# Nanobody substitutions against sporulation protein YabP

The target, YabP from Coprobacillaceae: MENSIHFEQTPFHHIYLKDRKTLELTGVKNIESFDSLEFLIETTLGYLNIKGSNLSLIRLDQEKCEVSIKGQIDSLNYLAQKKETKNKESMFDKLLK

The starting nanobody, numbered sequentially along its chain: EVQLVESGGGVVQPGGSLRLSCAASGSISSINYMAWYRQAPGKQRELVALINRGGSTSSADSVKGRFTISRVNAKDTVYLQMNSLRPEDTALYYCYMNMRVGGGWASYWGQGTLVTVSS

Predicted structure:
């Protein structure tokens, strides 16, 4: 099993939502955060916020950049950026070390 | 450089239990989430369970109620408690950690630990 660092975009981002219960995504770069009510996913076209209930991750394939989520899907919302001050840990931690 | 080392695999009878451990060593930075994957012979690798920094978990339907992922906050260690094991749980189990790096993320995988559930 190989370790990897991924900075490149995948070619396509698709969303497939079945019956508001199964969500399949392509073009996924990272899962930024998640719990049973909310997922924040970095896609090739921006951050996608998914809200619902009883959400769980069925499949995460980093090599194919694919994610499958199940639960009750209430909303999907693309964000312009994750946060206005999103670099508090990664950038400052790197600089301070 | 980060290395993940799994332990705790073995041979058990159906209905038995095992606890897998995975420890990270090296230059550990901000861990996004930790997970266990498994791969049975002739099948694709599948996600078993995942835990984020805040301790929230997600697990596959096939293992819900039987497997529990956990972590120790002060250590870079993740566990998988496997109860009520079935022959279909036989697989090579891989530890996975996702870490934030500069403008992206890094994936780290363990070598795998074999779990065999004999009928």
């Amino acid at each position: 099993m190989e370790n990897s660092i991924h900075f490149e975009q995948t070619p396509f981002h698709h969303i497939y939502l079945k019956d508001r219960k199964t969500l399949e995504l392509t073009g996924v770069k990272n899962i930024e955060s998640f719990d049973s009510l909310e997922f924040l996913i970095e896609t090739t076209l921006g951050y996608l916020n998914i809200k619902g209930s009883n959400l769980s991750l069925i499949r995460l394939d980093q090599e194919k950049c694919e994610v499958s989520i199940k639960g009750q899907i209430d909303s999907l919302n693309y964000l312009a950026q994750k946060k206005e001050t999103k670099n508090k840990e990664s950038m400052f931690d790197k600089l301070l070390k | 450089e980060v290395q993940l080392v799994e332990s705790g695999g073995g041979v058990v009878q159906p209905g038995g239990s095992l606890r897998l451990s995975c420890a990270a060593s090296g230059s550990i930075s901000s861990i996004n989430y930790m997970a266990w994957y498994r791969q049975a012979p002739g099948k694709q690798r599948e996600l078993v369970a995942l835990i984020n920094r805040g301790g929230s978990t997600s697990s596959a339907d096939s293992v819900k109620g039987r497997f529990t992922i956990s972590r120790v906050n002060a250590k870079d260690t993740v566990y998988l408690q496997m109860n009520s094991l079935r022959p279909e749980d036989t697989a090579l189990y891989y530890c996975y950690m996702n870490m934030r790096v500069g403008g992206g993320w890094a994936s780290y995988w363990g070598q795998g630990t074999l779990v065999t559930v004999s009928s």

Every structure and outcome here comes from computer prediction, and no binding has been measured.

## Gly104Asp

Problem: Does Gly104Asp tend to improve or spoil predicted binding?

Solution: It tends to spoil it. Gly104, in CDR3, only grazes the target's His6 and Phe7, and with aspartate the binder has no reliable placement. The loop may need glycine's flexibility.

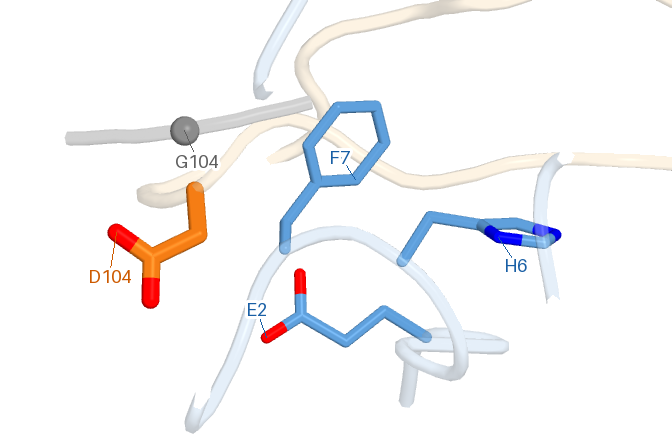
Gly104Asp near the target's His6 and Phe7, with the old side chain gray, the new one orange and target residues blue. Only one of the repeated predictions is pictured each time, with dashes for its possible hydrogen bonds; the description keeps to bonds found in a majority of the models.

## Asn52Leu

Problem: In the model, does Asn52Leu tighten or loosen the complex?

Solution: It loosens it. Asn52, in CDR2, lies against the target's Phe34 and hydrogen-bonds to its backbone. Leucine cannot make that bond, which may be why this candidate docks uncertainly.

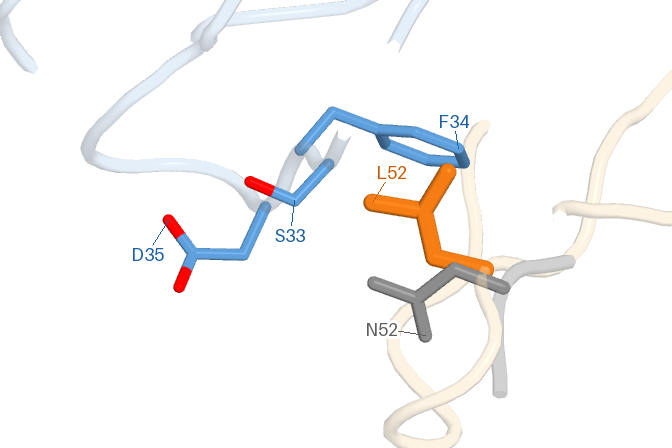
Asn52Leu beside the target's Ser33, Phe34 and Asp35.

## Asn32Ser and Ser58Trp

Problem: True or false: Asn32Ser with Ser58Trp weakens predicted binding.

Solution: True. Asn32 (CDR1) and Ser58 (CDR2) hydrogen-bond to the target's backbone at Ile31 and Leu57, respectively. The candidate has no dependable binding mode. Serine may be too short, tryptophan too bulky, or both.

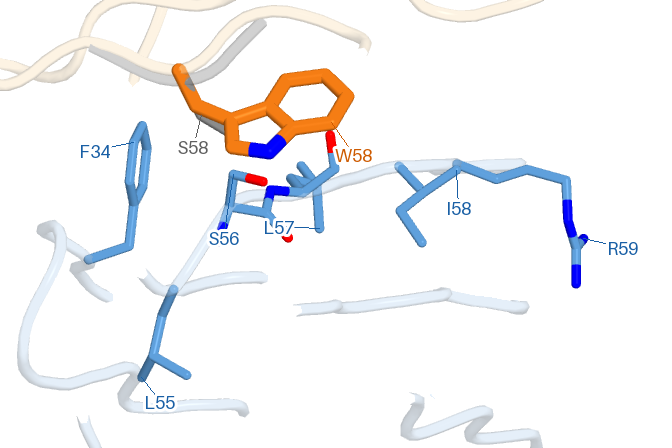
Ser58Trp near the target's Ser56, Leu57 and Ile58.

## Tyr33Leu

Problem: Could Tyr33Leu cost the binder some of its predicted grip?

Solution: Yes, the grip loosens. Tyr33, in CDR1, rests on the target's Leu60 and hydrogen-bonds to its Gln62. Leucine has neither the ring nor the hydroxyl, a plausible reason the docking becomes uncertain.

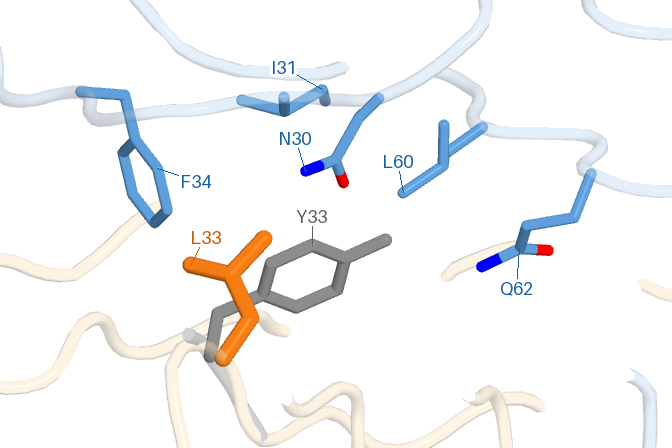
Tyr33Leu near the target's Leu60 and Gln62.

## Leu50Tyr and Asn98Leu

Problem: Do Leu50Tyr and Asn98Leu together help or harm predicted binding?

Solution: They harm it badly. Leu50 (CDR2) nestles against the target's Phe34 and Leu57, while Asn98 (CDR3) brushes its Asn30. No convincing complex emerges. Tyrosine may crowd the hydrophobic patch, but either substitution could be responsible.

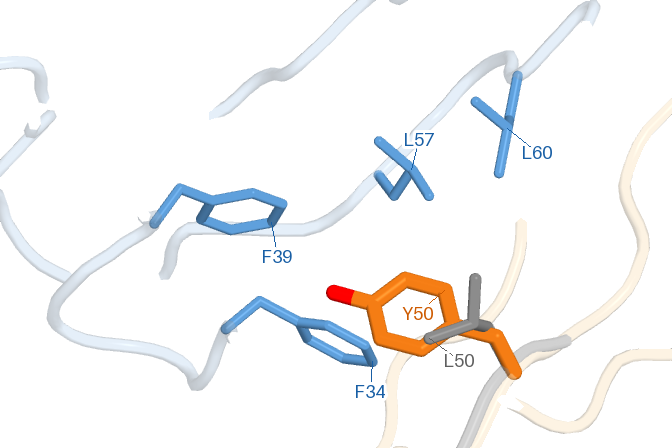
Leu50Tyr among the target's Phe34, Leu57 and Leu60.

## Gly103Lys

Problem: Does Gly103Lys make the modelled complex tighter or looser?

Solution: Much tighter, and this candidate becomes the current lead. Neither residue at this CDR3 position stays in touch with the target, although the binder's Leu47 gains contact with the target's Arg59. The contacts hardly explain so large a gain; lysine might change the loop's preferred shape.

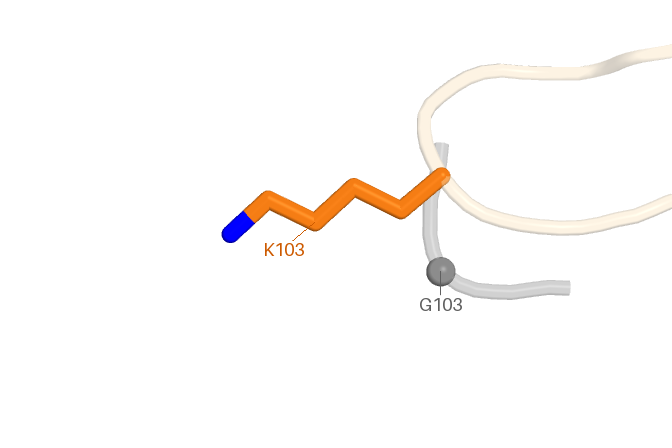
Gly103Lys, with no target residue near enough to draw.

## Tyr33Arg and Ser107Gly

Problem: True or false: Tyr33Arg with Ser107Gly lowers predicted affinity.

Solution: True, by a wide margin, and the model cannot place the binder confidently. Arginine replaces the ring that meets the target's Leu60 and Gln62, while glycine may slacken CDR3, where Ser107 skims the target's Met1 and Gln62. Their effects cannot be separated.

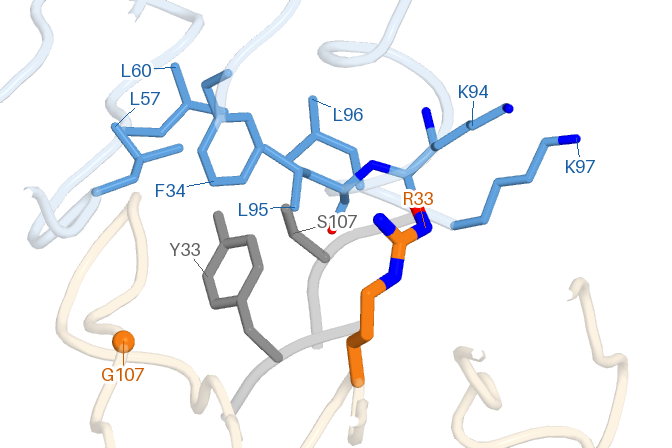
Tyr33Arg and Ser107Gly, with target residues including Phe34, Leu57 and Leu60.

## Ser107Thr

Problem: Might Ser107Thr reduce the binder's modelled hold?

Solution: Yes, sharply. Threonine presses on the target's Gln62, which serine only grazed, and the binder shifts. Its Ser58 trades the target's Leu57 for Phe34, its framework Tyr37 loses a hydrogen bond to Gln62, and its Leu47 leaves the target's Arg59. One extra methyl group seems enough to disturb the fit.

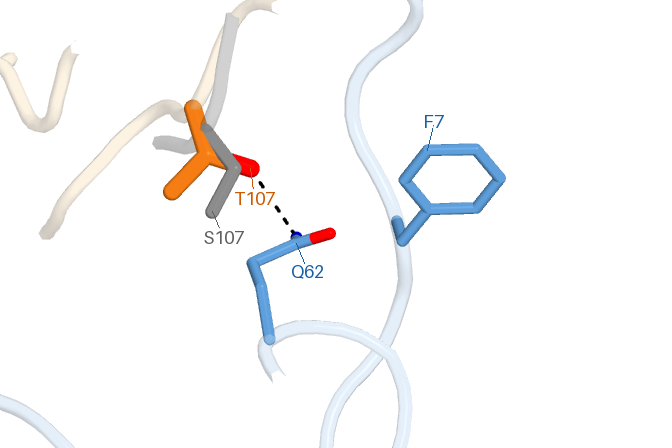
Ser107Thr beside the target's Phe7 and Gln62.

## Asn32Asp

Problem: Is Asn32Asp expected to improve or spoil binding?

Solution: To spoil it severely, with no trustworthy docking. Asn32 hydrogen-bonds to the backbone of the target's Ile31. Aspartate is similar in shape but lacks the amide donor and brings negative charge near the target's Glu32, and either could matter.

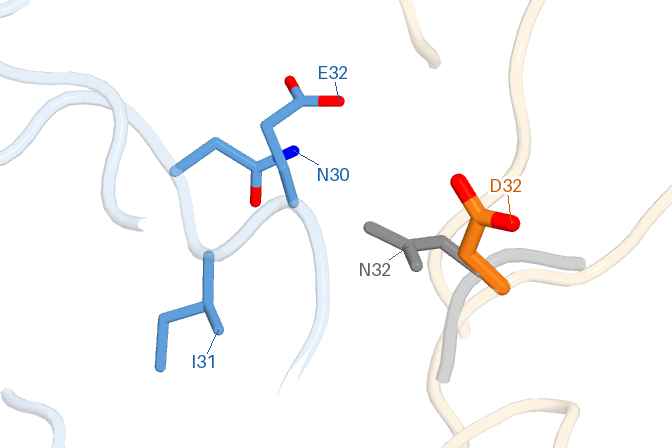
Asn32Asp beside the target's Asn30, Ile31 and Glu32.

## Trp105Lys

Problem: In the model, does Trp105Lys tighten or loosen the complex?

Solution: It tightens it greatly, and Lys105 joins Lys103 in the current lead. Trp105, in CDR3, lies on the target's Asn30 and hydrogen-bonds to its Glu32. Lysine keeps the Asn30 contact but bonds to the backbone of the target's Lys29, perhaps freeing Glu32, which now forms a salt bridge with the binder's Arg100. The binder's Ser56 also gains contact with the target's Phe34.

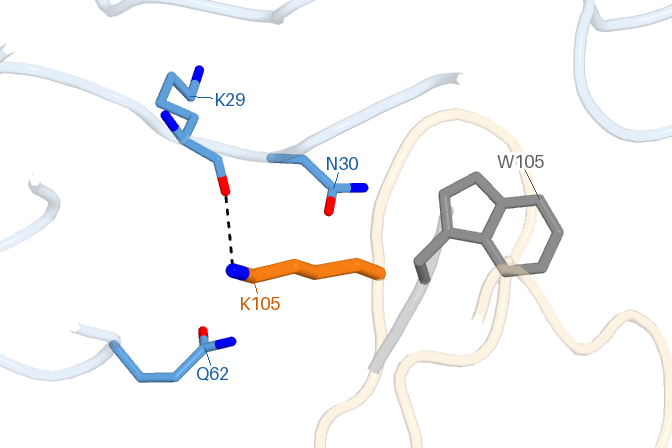
Trp105Lys near the target's Lys29, Asn30 and Gln62.

## Tyr96Met and Arg100Met

Problem: True or false: Tyr96Met with Arg100Met makes a weaker predicted binder.

Solution: True, far weaker. In CDR3, Tyr96 leans on and hydrogen-bonds to the target's Gln62, while Arg100 pairs with its Glu32 and touches its Phe92. The methionines keep almost none of this. The binder's Tyr37 also loses Gln62, although its Ser107 gains a bond there. The lost polar contacts probably matter, in unknown shares.

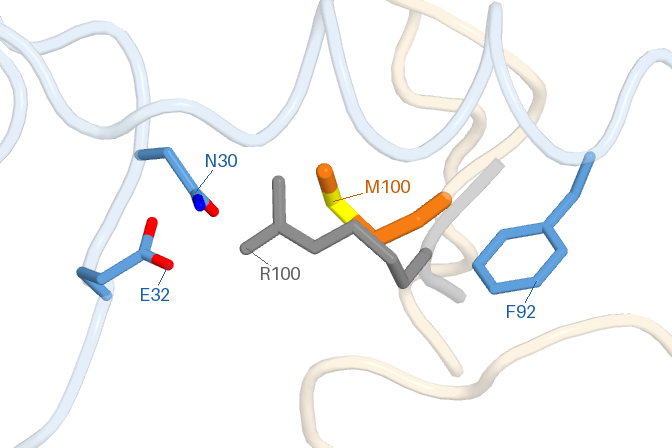
Arg100Met near the target's Asn30, Glu32 and Phe92.

## Arg100Asn

Problem: Could Arg100Asn loosen the predicted grip?

Solution: Yes, greatly. Short, neutral asparagine loses the target's Glu32 and Phe92. The binder shifts, and despite some new packing, its Asn98 and Lys105 lose hydrogen bonds to the target's Asn30 and Lys29. Arginine's reach and charge appear to anchor the loop.

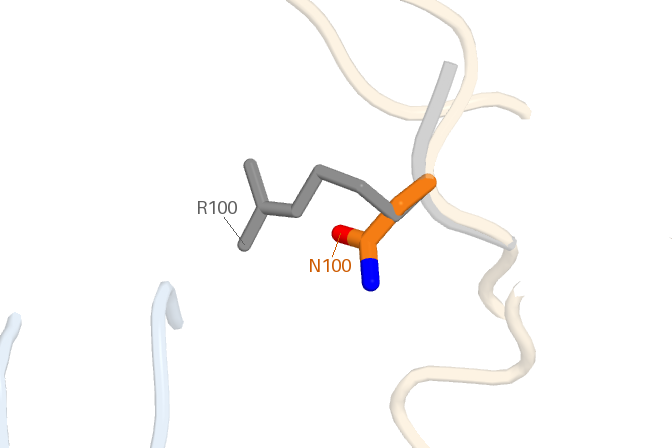
Arg100Asn, with no target residue within drawing range.

## Gly54Arg and Ser59Gly

Problem: Do Gly54Arg and Ser59Gly tend to improve or spoil modelled binding?

Solution: They improve it, and both CDR2 substitutions enter the current lead. Where Gly54 had no lasting contact, arginine bonds to the backbone of the target's Phe34 and forms a salt bridge with its Asp35. Ser59 only skimmed the target's Leu57 and Ile58, whereas glycine makes a backbone-to-backbone hydrogen bond with Leu57. This candidate alone cannot divide the credit.

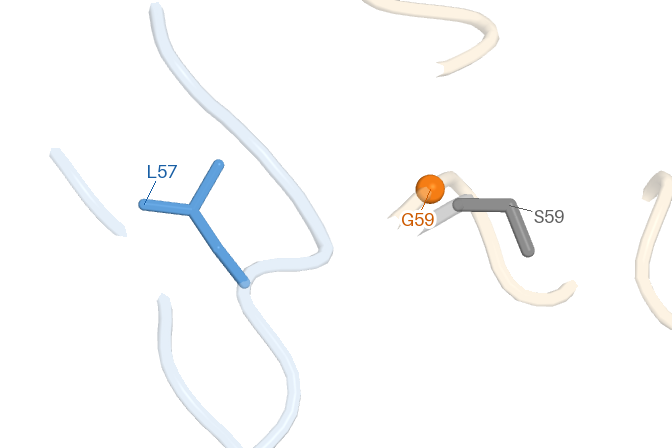
Ser59Gly beside the target's Leu57.

## Ser56Asn

Problem: Does Ser56Asn tighten or loosen the computed complex?

Solution: Neither, so the current lead keeps serine. Both small polar residues rest against the target's Phe34 and Asp35, suggesting some tolerance at this CDR2 position.

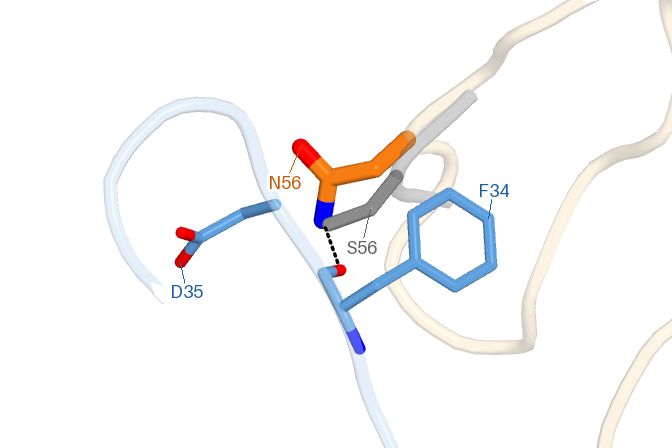
Ser56Asn against the target's Phe34 and Asp35.

## Asn52Gln and Lys105Tyr

Problem: True or false: Asn52Gln with Lys105Tyr weakens predicted binding.

Solution: True, and greatly. Gln52 keeps asparagine's contacts with the target's Phe34 and adds its Ser33. Tyr105 stays on the target's Asn30 but swaps the Lys29 backbone bond for one to Glu32, while the binder's Arg100 loses its bond to Glu32's backbone. The resemblance to Trp105 suggests that rings here compete with Arg100, though Gln52 may also contribute.

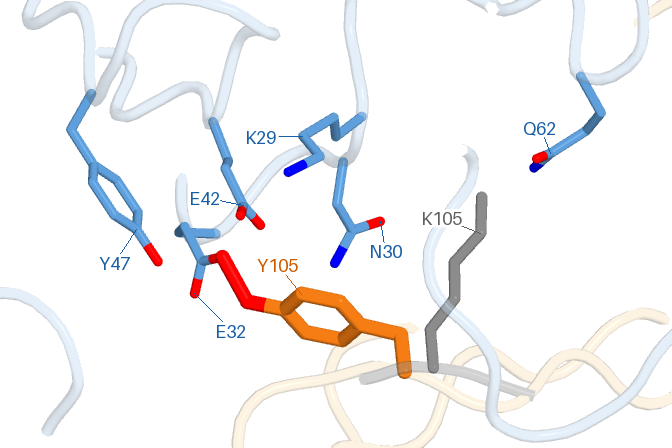
Lys105Tyr near the target's Lys29, Asn30 and Glu32.

## Arg54Thr

Problem: Could Arg54Thr cost the binder some of its modelled grip?

Solution: No, the grip stays about the same, and the current lead keeps arginine. Threonine gives up both bonds to the target's Phe34 and Asp35, so these seem to add little. That points to Gly59 as the source of the earlier gain, although Ser59Gly is not tested alone.

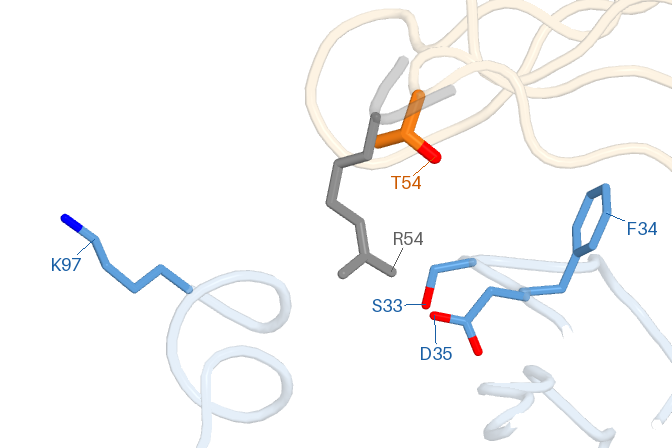
Arg54Thr near the target's Ser33, Phe34 and Asp35.

## What YabP wants from a binder

The best design carries Gly54Arg, Ser59Gly, Gly103Lys and Trp105Lys. It is predicted to bind far better than the starting nanobody, with a confidently modelled interface.

Its sequence: EVQLVESGGGVVQPGGSLRLSCAASGSISSINYMAWYRQAPGKQRELVALINRRGSTSGADSVKGRFTISRVNAKDTVYLQMNSLRPEDTALYYCYMNMRVGKGKASYWGQGTLVTVSS

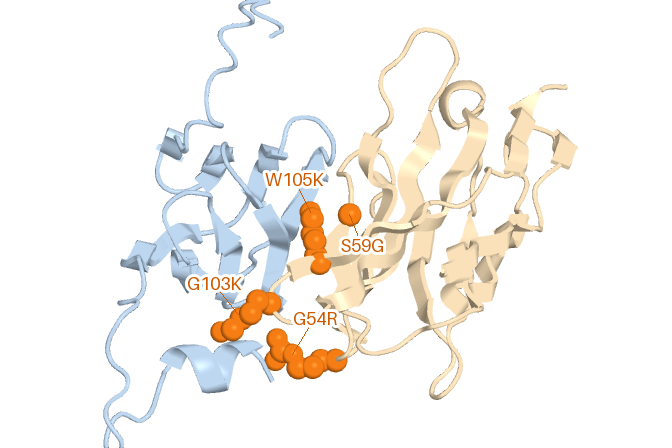
The final complex, with the target pale blue, the binder pale orange and the substituted side chains as orange spheres.

The predictions favor hydrogen bonds to the backbone of YabP's strands. On the binder, that means asparagine at 32 and 52 to meet the target's Ile31 and Phe34, and small residues, Ser58 and Gly59, along its Leu57. The binder's Leu50 supplies hydrophobic contact with Phe34, while its Tyr33, Tyr37 and Tyr96 all offer hydrogen bonds to the target's Gln62.

In CDR3, the predictions favor long, positive side chains: Arg100 for the target's Glu32, Lys105 for its Lys29 backbone, and Lys103 for reasons that remain unclear. Binder positions 54 and 56 look more forgiving.

They disfavor aspartate at binder positions 32 and 104, leucine at 33 and 52, a neutral residue at 100, threonine at 107 and probably an aromatic ring at 105.